# Nanobody substitutions against a DUF1840 domain-containing protein

The target is a DUF1840 domain-containing protein from Gammaproteobacteria, possibly one domain of a longer chain. Its site consists mainly of strands and loops, with a small contribution from a helix.

Target sequence: MLVTFETQAHANITMFGEVAVTLLKLMGLSGTVPGALLAADVPAALERLRQAVAEQSDVPLDPAREPAAKDTGEERHVSLGHRALPLIKLLEDAAAAGQNVMWDNP

Starting nanobody (VHH): EVQLVESGGGVVQPGGSLRLSCAASGFTSSDGFSAWYRQAAGIERELIASITSSGRTSYVDSVKGRFTISRDNSENTMYLQMNSLRAEDTGLYYCARIFYRGSPEFYWGQGTLVTVSS

All structures and binding outcomes here are computed, and none has been tested by experiment. Numbering is sequential along each chain and follows no antibody scheme. Residues belong to the binder unless marked as the target's. Each candidate is made from, and compared with, the best design so far, called the template, which changes only where stated.

1. The candidate with phenylalanine 33 to leucine and arginine 56 to phenylalanine is built from the starting design and is predicted to be the weaker binder. In the template, Phe33 of CDR1 rests against target Pro34 and Gly35. Arg56 of CDR2 forms a salt bridge with target Asp104 and hydrogen bonds to target Asn105 and the target Val33 backbone. The candidate cannot be placed reliably, and neither substitution can be blamed alone.

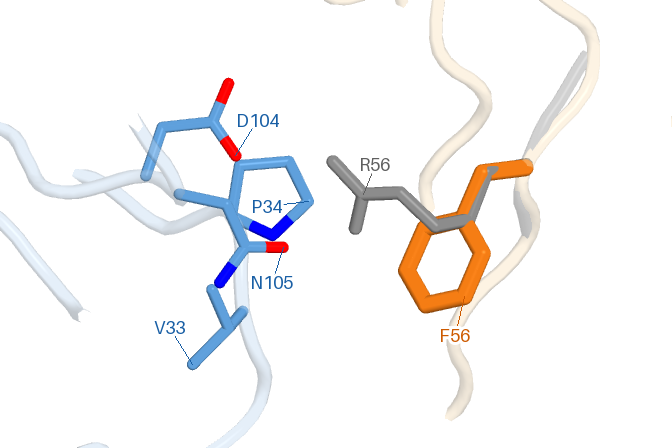
Arginine 56 to phenylalanine is overlaid on the template's pose, with the old side chain gray, the new one orange, and target Val33, Pro34, Asp104 and Asn105 blue. These views use one predicted model apiece and draw its polar contacts as dashes; the text counts only contacts that most of the models share.

2. Aspartate 31 to alanine leaves the nanobody about as good a binder in the prediction. Neither side chain at this CDR1 position keeps a steady contact with the target, which probably explains why removing the charge matters little.

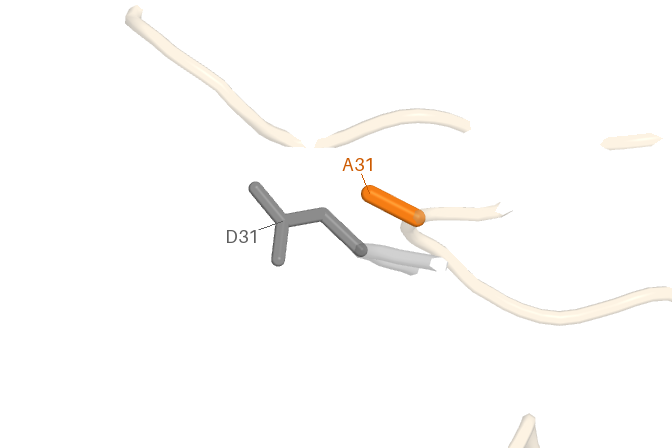
Aspartate 31 to alanine is shown, with no target residue near enough to draw.

3. Proline 104 to methionine makes predicted binding essentially no different. Both residues, in CDR3, lie against target Glu6, Thr7, Asn100, Val101 and Met102. A backbone hydrogen bond to target Asn100 disappears, but so does a like-charge approach between framework Glu44 and target Asp41, so the effects may offset each other. Proline stays.

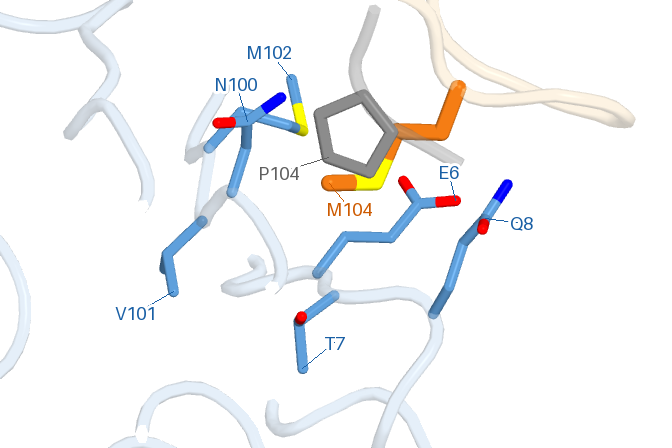
Proline 104 to methionine is shown beside target Glu6, Thr7, Asn100, Val101 and Met102.

4. The threonine 52 to asparagine candidate is predicted to bind more strongly than its template. Thr52, in CDR2, touches only target Pro34, whereas Asn52 also reaches target Asp104 and hydrogen bonds to it, an amide being a natural donor to a carboxylate. Arg56 loses its salt bridge and Tyr100 its hydrogen bond to that aspartate, while Ser50 gains a hydrogen bond to the target Pro34 backbone, and Phe33 and Ser58 add packing. The benefit may come from this whole rearrangement. Asn52 enters the template.

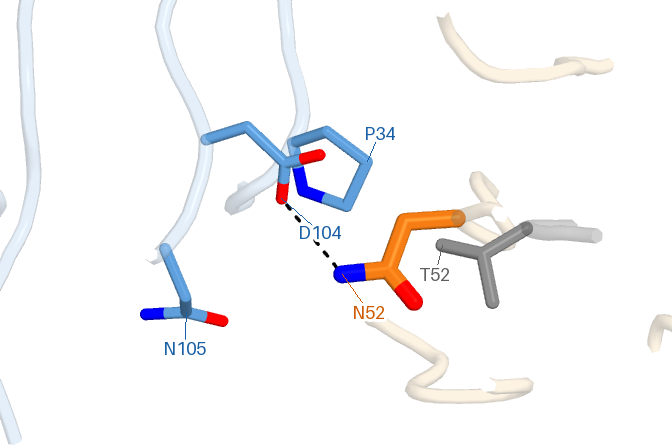
Threonine 52 to asparagine is shown beside target Pro34, Asp104 and Asn105.

5. Phenylalanine 33 to isoleucine with isoleucine 98 to aspartate leaves a far weaker predicted binder. In the template, Phe33 covers target Pro34, Gly35, Ala36 and Met102, and Ile98 of CDR3 shares the last two. No dependable pose emerges for the candidate. Burying a carboxylate on this nonpolar patch is plausibly costly, but its effect cannot be separated from the loss of the ring.

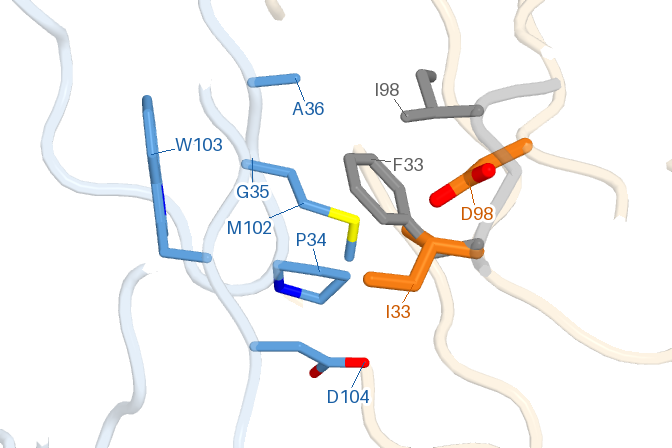
Phenylalanine 33 to isoleucine and isoleucine 98 to aspartate are overlaid on the template's pose near target Pro34, Gly35, Ala36 and Met102.

6. Serine 58 to asparagine makes predicted binding far weaker. Ser58, in CDR2, sits against target Thr32 and Val33 and hydrogen bonds to the latter's backbone. With asparagine, the binder's placement becomes uncertain, perhaps because the larger side chain lacks room.

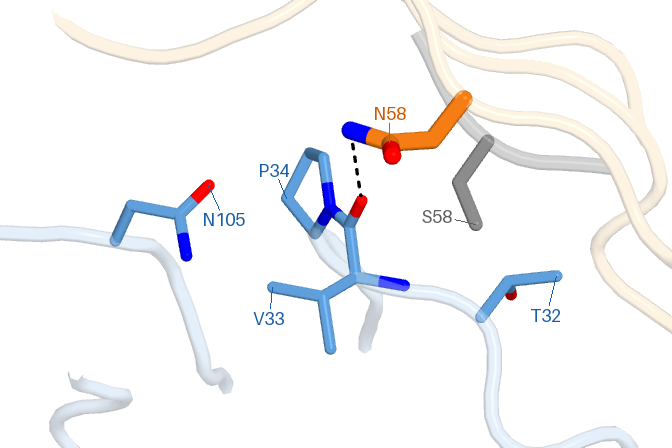
Serine 58 to asparagine is shown beside target Thr32, Val33, Pro34 and Asn105.

7. Built from the same template, the serine 58 to glycine candidate is modelled as the stronger binder. Glycine gives up the serine's hydrogen bond and only grazes target Thr32 and Val33, while Asn52 stops touching target Pro34. These losses do not explain the gain, although a preference for minimal bulk would fit both substitutions here. Gly58 is carried forward.

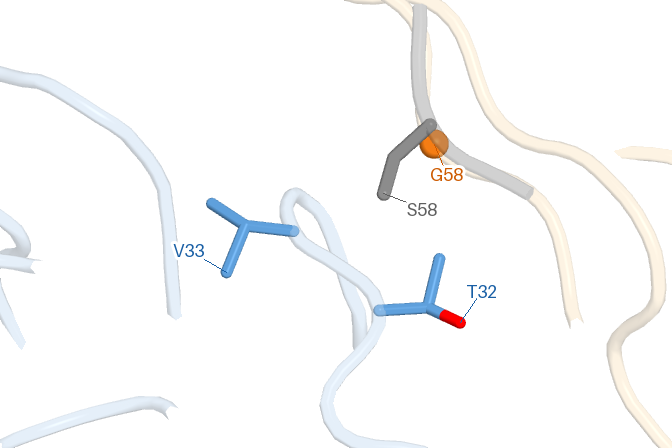
Serine 58 to glycine is shown beside target Thr32 and Val33.

8. Phenylalanine 106 to leucine leaves a much weaker binder in the prediction. The CDR3 ring spans target Ala36, Leu37, Leu38 and Asn100, and the leucine candidate has no reliable pose. Leucine is also hydrophobic, so this largely nonpolar surface seems to need the ring's breadth as well.

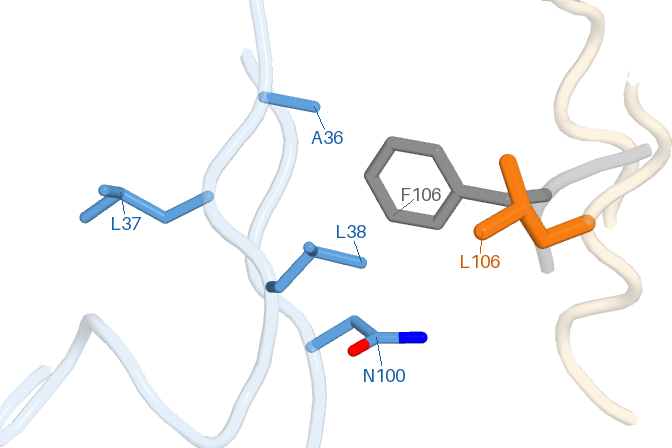
Phenylalanine 106 to leucine is overlaid on the template's pose near target Ala36, Leu37, Leu38 and Asn100.

9. Glycine 32 to arginine with arginine 56 to tyrosine makes predicted binding stronger. Gly32, in CDR1, only brushes target Met102 and Asp104, whereas Arg32 lies along that methionine and forms a salt bridge with target Glu6. Position 56 exchanges contact with target Asn105 for nonpolar packing against target Met1 and Val33. Ile98, Ser103 and Pro104 lose some packing. This comparison cannot divide the credit, and both substitutions enter the template.

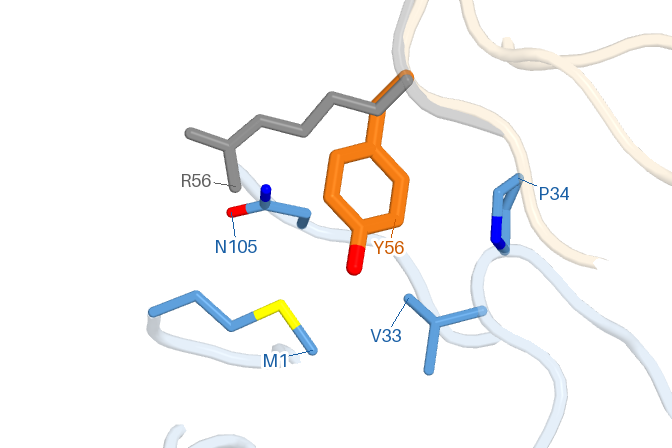
Arginine 56 to tyrosine is shown beside target Met1, Val33, Pro34 and Asn105.

10. The arginine 32 to leucine candidate is predicted to bind far more weakly than its template. Leucine might replace the arginine's packing against target Met102, but it cannot pair with target Glu6. The complex is too uncertain to read, so the missing charge is only a likely cause.

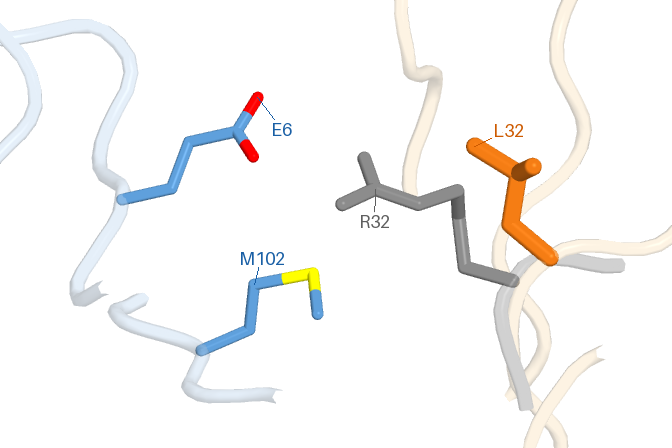
Arginine 32 to leucine is shown beside target Glu6 and Met102.

11. Proline 104 to tryptophan leaves a far weaker predicted binder. Proline fits against target Asn100, Val101 and Met102, with a backbone hydrogen bond to the first, whereas tryptophan keeps only the methionine. Although Arg32 gains a salt bridge with target Asp104, Tyr56 loses target Met1 and Tyr100 loses target Met102. The rigid indole probably fits poorly where flexible methionine was tolerated on an earlier template.

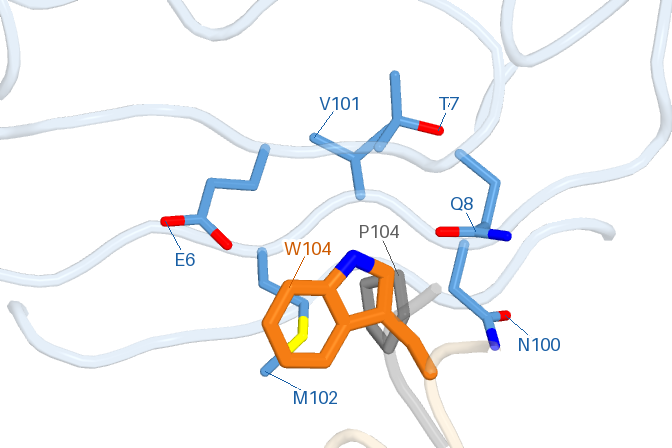
Proline 104 to tryptophan is shown beside target Glu6, Asn100, Val101 and Met102.

12. Proline 104 to lysine makes computed binding far weaker. Lysine abandons all the proline's contacts and touches target Gln8 instead, suggesting that a charge is unwelcome beside target Val101 and Met102. Tyr56 and Tyr100 also lose packing, and gains elsewhere, including a salt bridge from Glu44 to target Arg48, do not compensate.

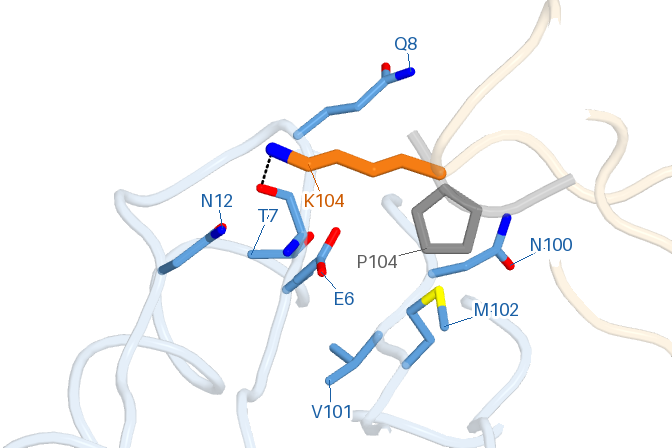
Proline 104 to lysine is shown beside target Gln8, Asn100, Val101 and Met102.

13. Built from the template, the asparagine 52 to glutamine candidate is modelled as much the weaker binder. Asn52 hydrogen bonds to target Asp104, while the glutamine version finds no trustworthy pose. The amide is the same but sits one methylene farther out, so reach appears to matter.

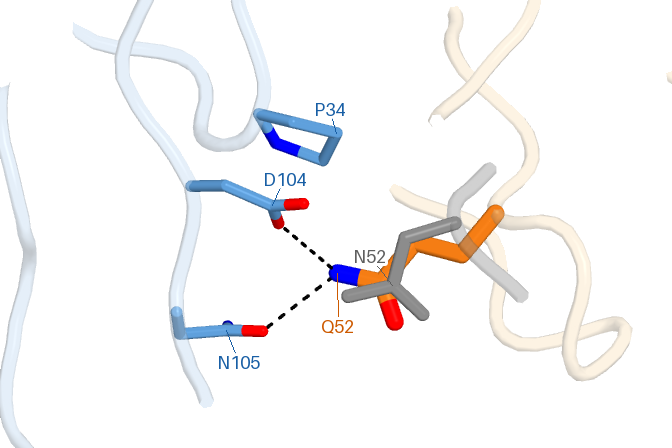
Asparagine 52 to glutamine is shown beside target Pro34, Asp104 and Asn105.

14. Phenylalanine 33 to valine leaves a weaker predicted binder. The ring covers target Pro34, Gly35 and Met102, but valine reaches only the proline. Asn52 and Tyr56 now touch that proline too, and Arg32 pairs with target Asp104, apparently without making up for the lost coverage.

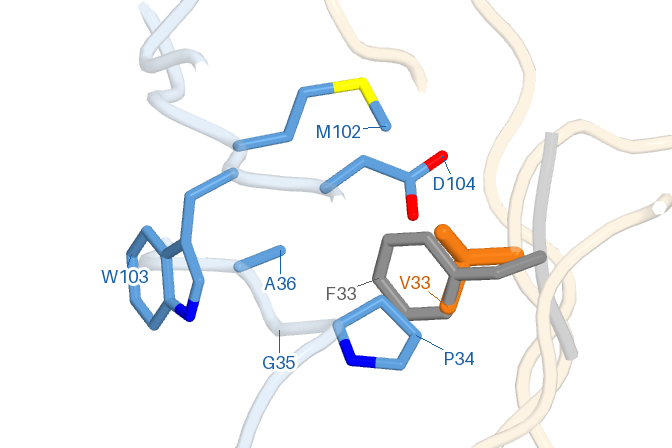
Phenylalanine 33 to valine is shown beside target Pro34, Gly35, Ala36 and Met102.

15. Arginine 32 to histidine makes predicted binding far weaker. Shorter and mostly uncharged, histidine keeps neither the salt bridge with target Glu6 nor the contact with target Met102, although Ile98, Ser103 and Pro104 gain some packing. Together with the leucine result, this suggests a need for both length and positive charge.

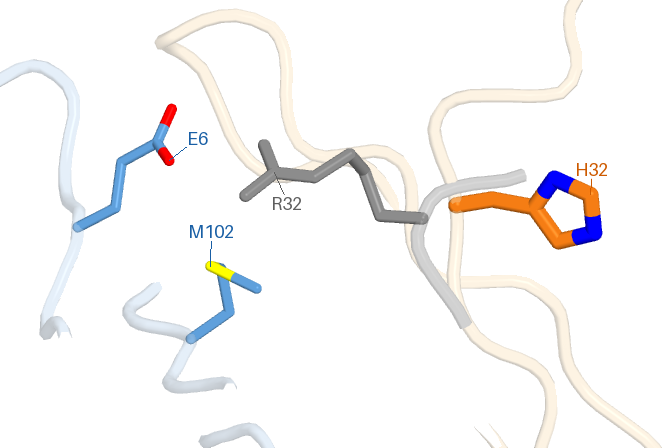
Arginine 32 to histidine is shown beside target Glu6 and Met102.

16. The tyrosine 56 to leucine candidate is expected to bind far more weakly than its template. Leucine settles against target Pro34 and Asn105 instead of target Met1 and Val33. Despite new contacts elsewhere, Tyr100 loses target Met102 and Pro104 loses its backbone hydrogen bond. The shorter side chain may alter how the whole binder sits.

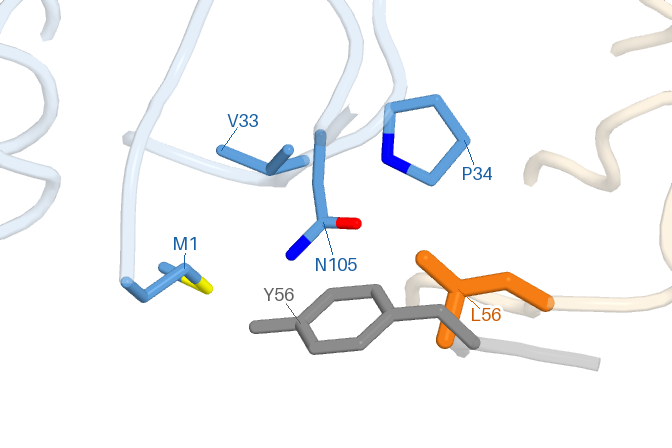
Tyrosine 56 to leucine is shown beside target Met1, Val33, Pro34 and Asn105.

17. Tyrosine 56 to arginine leaves a far weaker binder in the prediction. The restored arginine forms a salt bridge with target Asp104 and a hydrogen bond to target Asn105, but gives up target Met1 and Val33. Tyr100 and Pro104 suffer the same losses as with leucine. Because Arg32 stays, this reversal isolates the tyrosine's contribution, which plausibly comes from its ring packing.

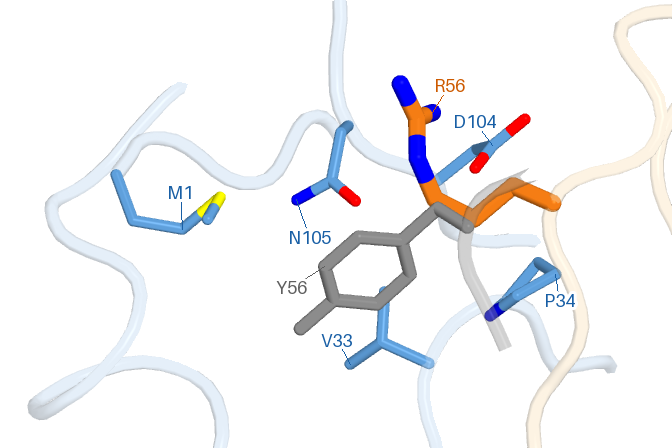
Tyrosine 56 to arginine is shown beside target Met1, Val33, Asp104 and Asn105.

The best design is candidate 9, which carries glycine 32 to arginine, threonine 52 to asparagine, arginine 56 to tyrosine and serine 58 to glycine. Its interface is modelled with confidence, and its predicted binding is far better than that of the start.

Final sequence: EVQLVESGGGVVQPGGSLRLSCAASGFTSSDRFSAWYRQAAGIERELIASINSSGYTGYVDSVKGRFTISRDNSENTMYLQMNSLRAEDTGLYYCARIFYRGSPEFYWGQGTLVTVSS

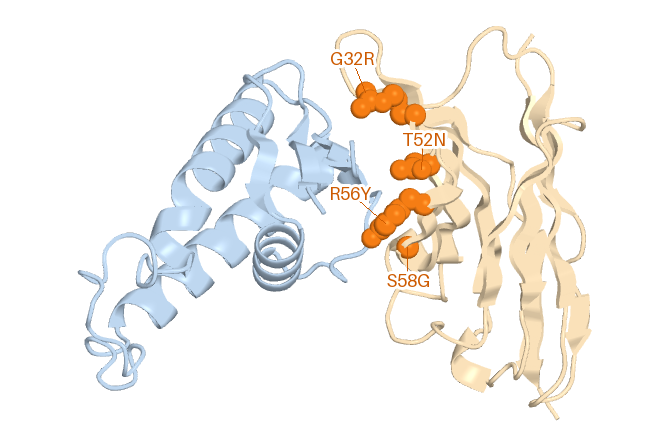
The final complex is shown with the target pale blue, the binder pale orange and the side chains that differ from the start as orange spheres.

The predictions favor aromatic coverage of this target's nonpolar surfaces: Phe33 over target Pro34, Gly35 and Met102, Tyr56 against target Met1 and Val33, and Phe106 over target Ala36 and Leu38. They also favor polar partners of suitable reach, namely a long, positive Arg32 for target Glu6 and a short amide, Asn52, for target Asp104. Glycine does best at position 58. Proline suits position 104, against target Asn100 to Met102, with methionine comparable in the starting design.

The predictions disfavor smaller aliphatic replacements for the rings, leucine or histidine at 32, a longer amide at 52, added bulk at 58, and tryptophan or lysine at 104. They also caution against trading packing for a salt bridge, as arginine at 56 does.